The target is orotate phosphoribosyltransferase from a Flavobacteriales bacterium.

Target sequence: MAIFNSPHIKTRVSAKRFFEKYSNLNNLKEILPTQIVDYKSTEKTCSFKIESFTEIQLELNEAIPYKKISLISKDYDLNISLNCFIEEEEEGKAIVYLEIDADVNFFTKSIVEKPLKNLLKTLSQKIKELK

Starting nanobody, numbered sequentially along the chain: QVQLQESGGGLVQAGGSLRLSCAASGGDLNLNVMGWFRQAPGKEREFVAASIWSLGSTYYADSVRGRFTISRDNAKNTVYLEMNSLKPEDTAVYYCAADRSIRFYPERPSQYDFWGQGTQVTVSS

This is the structural model for those sequences.
């Protein structure tokens, strides 16, 4: 099991606005960094590739209003989750942080560590710039 | 359609060496992952080695580490497996496998789209 965390991100949008927008996976398209290709979605599912890696399919697992959005892999052979934690900081602003939990073998962990950390960095910058 | 053809198998005495080749032809030959599996009679197909082109990296099963070397010749679309210090336990049909994408579980045969027909390696005691 490997865990990758973003820094805490101070947003320019409230926890409510952030949650309501991005609990619909169609809206994630707006903040995708360039490492994500072939993005396809519904309100509750998505699929995409990260760089040269095989396609990942995720579904909305848990959405706790204004506090958490959690996606999990639809592929039972692959345990990956993407967790977004949201905290209200002050009026009209929030703190957001991201976590990727990946149950990958030793070989794959050594390969994905740098790409996943870079993905979290660029996604964090996209979130920070939201208005 | 991508096709993989192994060669170089044969009979060898324990302690000896063999070099296997796997040539890729047909289709789109943008094969980022190429590797080797083997299957002994009555056993499941098991991972031997893999080469990931975009990362310039190689991976080996523990049972062959230090004895086997995987390499690749891009001009020939060919991957090699140099097998040294062979043991009777290395007796198996050796299969070439490939994929265009990096797989999360490279030791699993189900993670590869393209397969060769196999070449027999027999190591006598």

All structures and binding outcomes here come from computation, not measurement.

With F104L in place, predicted binding falls sharply. In the parent, this CDR3 phenylalanine sits among the target's F53, T54, I56, L78, T108 and V112, and the variant has no reliable pose. Leucine is also hydrophobic, so the site seems to need the size or flat shape of the ring. F104 stays.

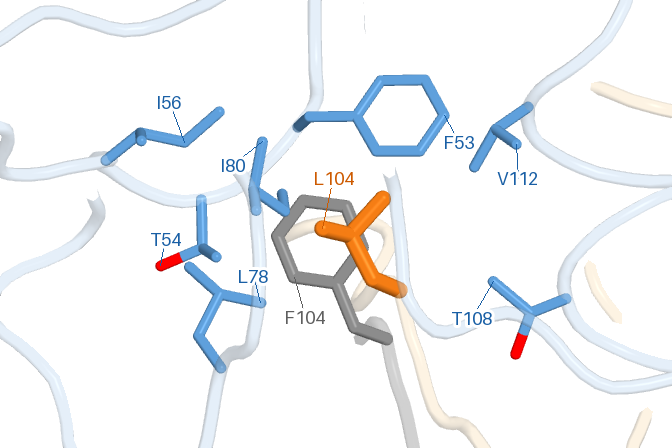
F104L among the target's F53, I56, L78 and V112, with the old side chain gray, the new one orange and target residues blue. These views use one predicted model apiece and draw its polar contacts as dashes; the discussion ignores those that don't recur across predictions.

Variant S101G/I102T, scored against the target: a large loss in predicted affinity. In the parent's CDR3, S101 touches the target's T54, while I102 forms backbone hydrogen bonds with the target's S52 and T54 and rests against its F53 and I111. The variant cannot be placed with confidence. Glycine may loosen the loop and threonine offers less nonpolar surface, but the two effects cannot be separated. Both mutations are dropped.

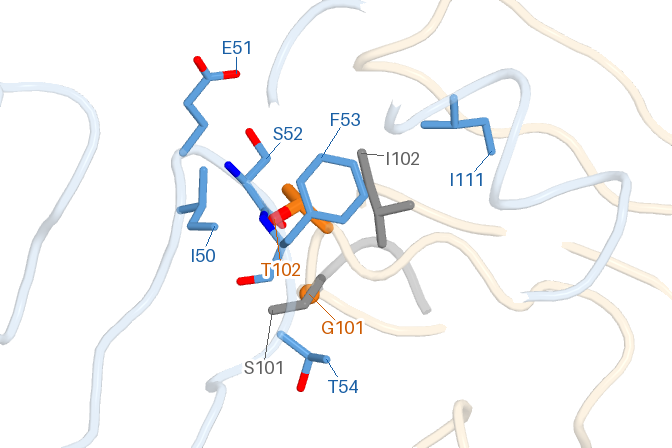
S101G/I102T, laid onto the parent's pose, beside the target's S52, F53, T54 and I111.

For the D99E/Y105F variant, modelled binding probably improves. Both positions are in CDR3, and 99 makes no lasting target contact with either side chain. Y105 hydrogen-bonds to the backbone of the target's D77 and D103; F105 gives up those bonds and lies against D77 and L78. The binder's P106 also gains contact with the target's I111. The hydroxyl looks dispensable, though either mutation could account for the gain. This variant becomes the parent.

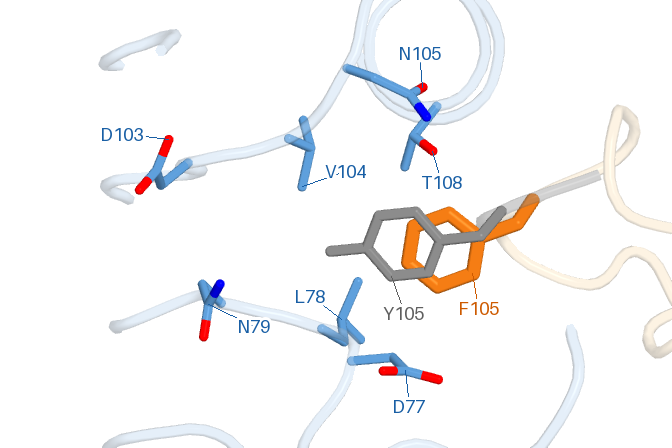
Y105F near the target's D77, L78 and D103.

With L55I/Y59S in place, computed binding drops steeply. In the parent, both CDR2 residues lean on a target helix, L55 at I111 and Y59 at F107, S110 and I111. No dependable pose remains. Serine is probably too small and polar to cover this greasy patch, although the shifted branch point of isoleucine may also matter. The parent is kept.

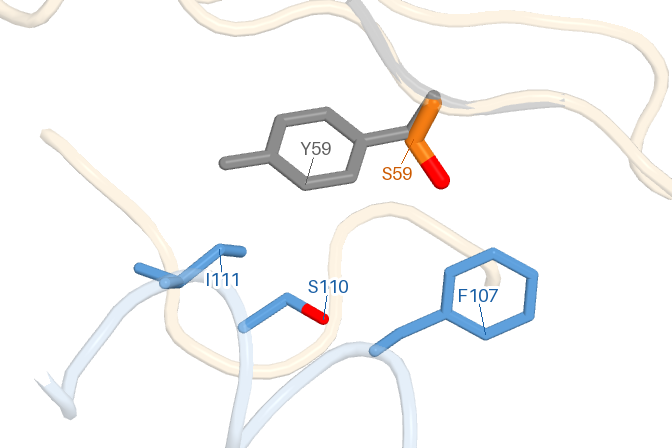
Y59S, laid onto the parent's pose, facing the target's F107, S110 and I111.

Variant R103N/E107L shows a large loss in predicted affinity. In the parent's CDR3, R103 lies against the target's T54, and E107 hydrogen-bonds to the target's N105 while touching its F107. Leucine cannot make that bond and asparagine has less reach than arginine, but without a trustworthy pose the cause stays open. Neither is retained.

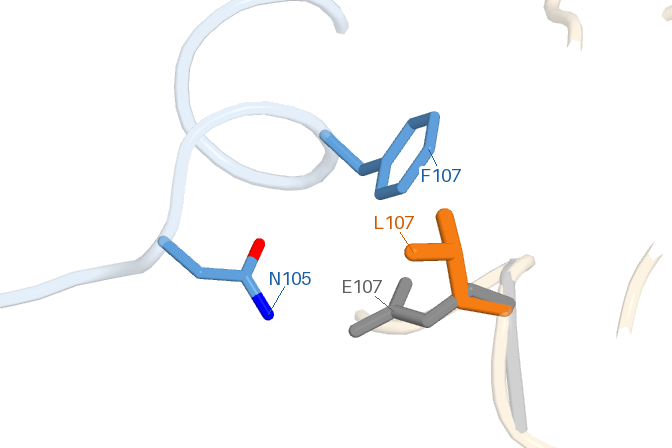
E107L, laid onto the parent's pose, near the target's N105 and F107.

For the S101E variant, binding is predicted to improve. Serine only touches the target's T54. Glutamate keeps that contact, adds a hydrogen bond to T54 and forms a salt bridge with the target's K49. Its length and negative charge appear well matched to this polar loop, and as the sole mutation it earns the credit. E101 joins the parent.

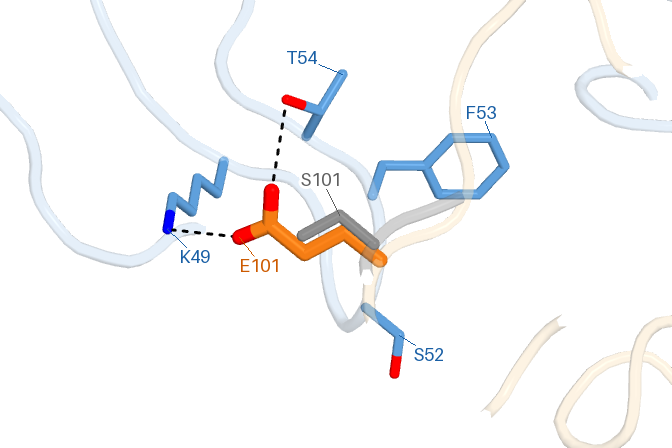
S101E beside the target's K49 and T54.

With Y59L/P106V in place, predicted binding rises. L59 in CDR2 loses tyrosine's contact with the target's S110 but still covers F107 and I111, nonpolar partners that suit leucine. In CDR3, V106 only grazes those same two residues, where proline sat snugly. The contacts alone do not explain the gain. Both mutations are carried forward.

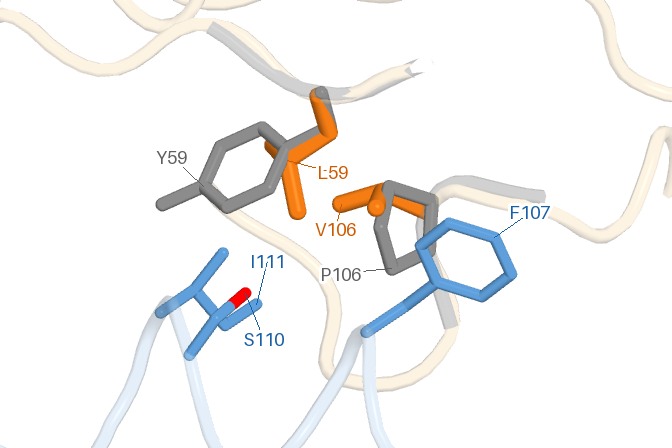
Y59L/P106V against the target's F107, S110 and I111.

Variant R103S/F104N, scored against the target: a steep loss in computed affinity, with no credible pose. Serine shortens the side chain that rests on the target's T54, and asparagine puts a small polar amide where the ring meets the target's F53, I56, L78 and V112. Losing the ring could be enough, given the first round, but R103S may contribute. The parent stands.

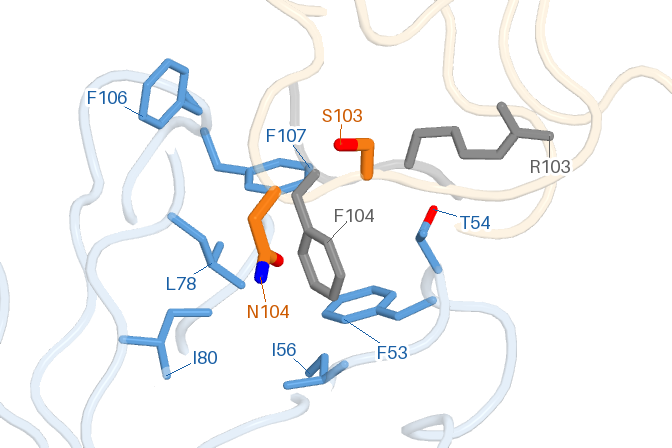
R103S/F104N near the target's F53, T54, I56 and L78.

For the L55W/F105K variant, modelled binding probably deteriorates a great deal. W55 touches the target's P115 instead of I111, perhaps being too bulky for leucine's place. K105 only brushes the target's D77 and T108, forming no salt bridge and losing phenylalanine's contact with L78. The binder's V106 settles closer to the target's I111, evidently without compensating. The variant is discarded.

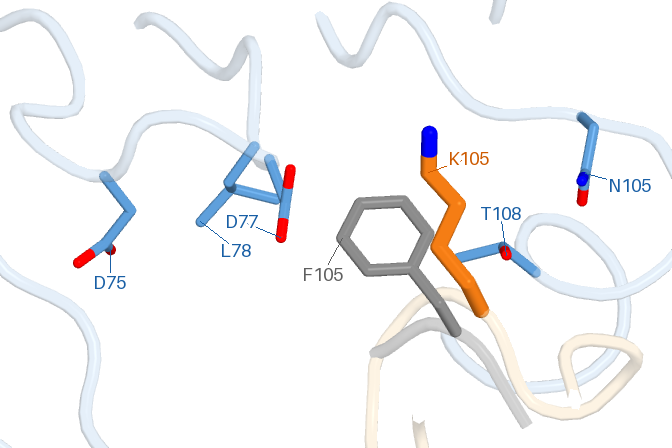
F105K near the target's D77, L78 and T108.

With V106P in place, predicted binding rises. The restored proline again presses against the target's F107 and I111, which valine hardly reaches, and its ring may also stiffen CDR3. This new parent differs from the one made by S101E only in Y59L, so the earlier paired gain can now be assigned to leucine.

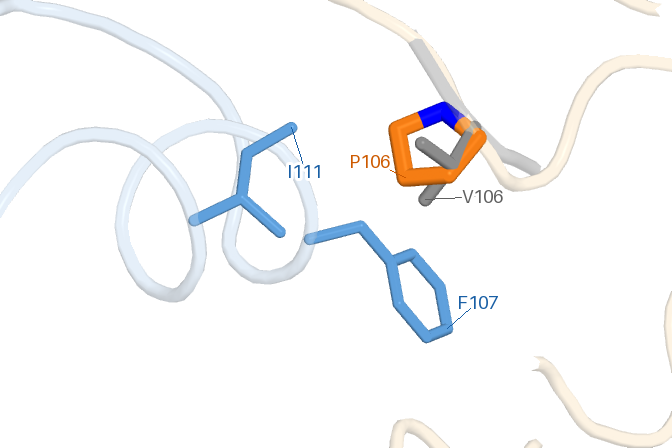
V106P against the target's F107 and I111.

Variant F104K shows a large loss in predicted affinity. Lysine keeps the backbone hydrogen bond to the target's T108, still touches T54 and L78, and even forms a salt bridge with D75. However, it loses the target's F53, I56 and V112. A new charge pair seems poor payment for leaving a hydrophobic pocket unfilled, and F104 remains.

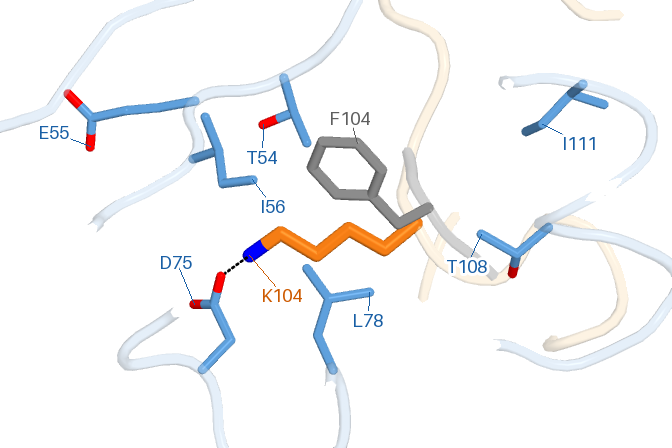
F104K among the target's T54, I56, D75 and L78.

For the I52L/F104Q variant, binding is expected to deteriorate severely, and no reliable pose emerges. I52L reshapes a CDR2 side chain that touches the target's I111, while F104Q trades the ring for a flexible polar amide. The result fits the other replacements of F104 and says little about I52L alone. Neither is adopted.

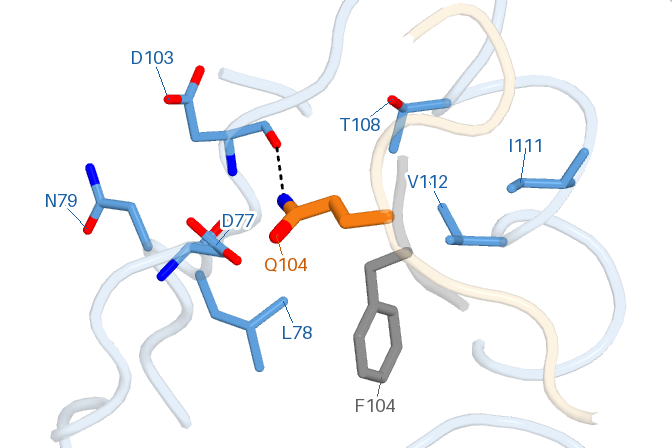
F104Q near the target's L78, T108 and V112.

With I102Y/F104L in place, computed binding falls sharply, again without a convincing pose. Tyrosine might crowd the spot where I102 pairs with the backbone of the target's S52 and T54. But F104L alone caused a similar predicted loss in the starting design, so tyrosine cannot be judged here. The parent is unchanged.

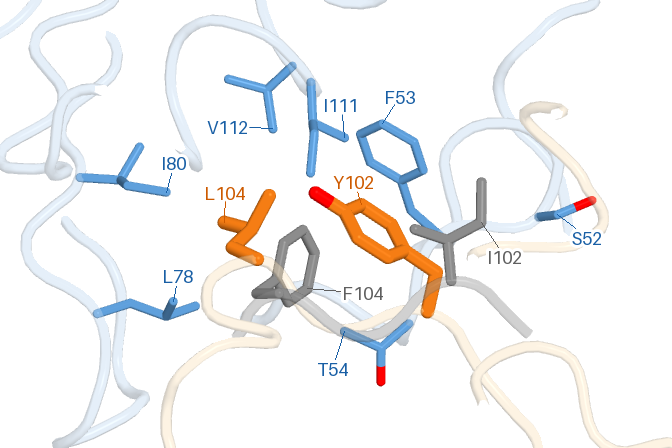
I102Y/F104L near the target's S52, F53, T54 and L78.

Variant E101W/E107L, scored against the target: a large loss in predicted affinity. W101 spreads over the target's K49, S52, F53 and T54 but forfeits glutamate's salt bridge and hydrogen bond. L107 still touches the target's F107 but cannot bond to N105. The binder's N32 gains a hydrogen bond to the target's S52, while framework residue F47, L59 and P106 all lose the target's F107. Extra nonpolar surface apparently cannot replace these interactions, and both glutamates stay.

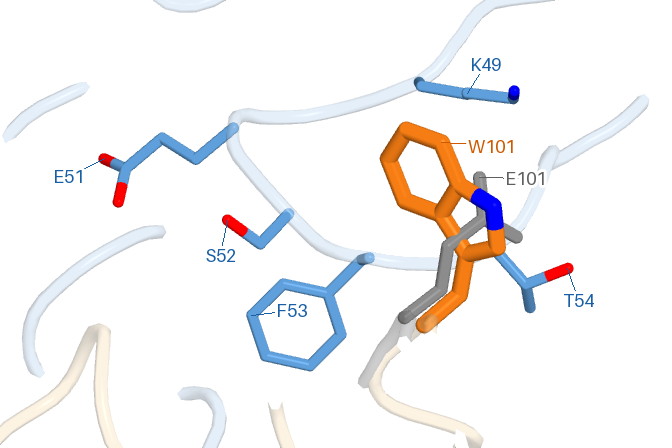
E101W beside the target's K49, S52, F53 and T54.

For the I102P/F105Y variant, modelled binding probably deteriorates greatly. Proline has no backbone NH, and P102 loses the hydrogen bond to the target's S52 while keeping the one to T54. The binder's S54 picks up a bond to that S52, but E101 loses its own to the target's T54. Y105 regains a bond to the backbone of the target's D77 yet leaves L78. Disrupted backbone pairing is a plausible cause, though neither mutation is isolated. Both are set aside.

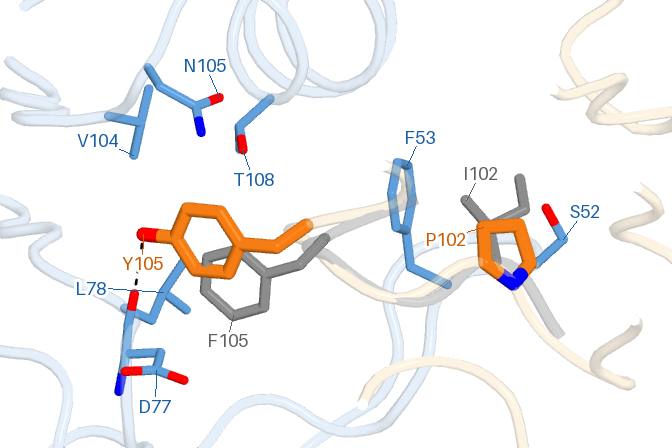
I102P/F105Y near the target's S52, F53, D77 and L78.

The best design is the parent obtained with V106P. It carries Y59L/D99E/S101E/Y105F, has a confidently modelled interface and is predicted to bind far better than the start.

Final sequence: QVQLQESGGGLVQAGGSLRLSCAASGGDLNLNVMGWFRQAPGKEREFVAASIWSLGSTLYADSVRGRFTISRDNAKNTVYLEMNSLKPEDTAVYYCAAEREIRFFPERPSQYDFWGQGTQVTVSS

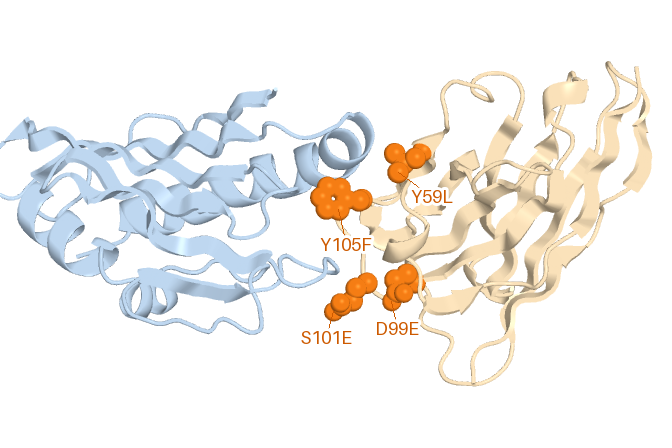
The final complex, with the target pale blue, the binder pale orange and side chains that differ from the start as orange spheres.

The predictions favor a binder with phenylalanine at 104, filling the pocket lined by the target's F53, I56, L78 and V112, and phenylalanine at 105 against the target's L78. They favor nonpolar cover for the target's helical F107 and I111, supplied by F47, I52, L55, L59 and P106, with leucine preferred to tyrosine at 59 and proline to valine at 106. Around this core, the preferred model has E101 paired with the target's K49, I102 bonded to the backbone of its S52 and T54, R103 resting on T54, E107 bonded to N105 and R108 paired with D77.

The clearest thing to avoid is replacing F104 with an aliphatic or charged residue. Polar amides at 104, serine at 59, proline at 102, lysine at 105, shorter side chains at 103, tryptophan at 55 and hydrophobic replacements for E101 or E107 are also disfavored, though that evidence comes only from paired mutations.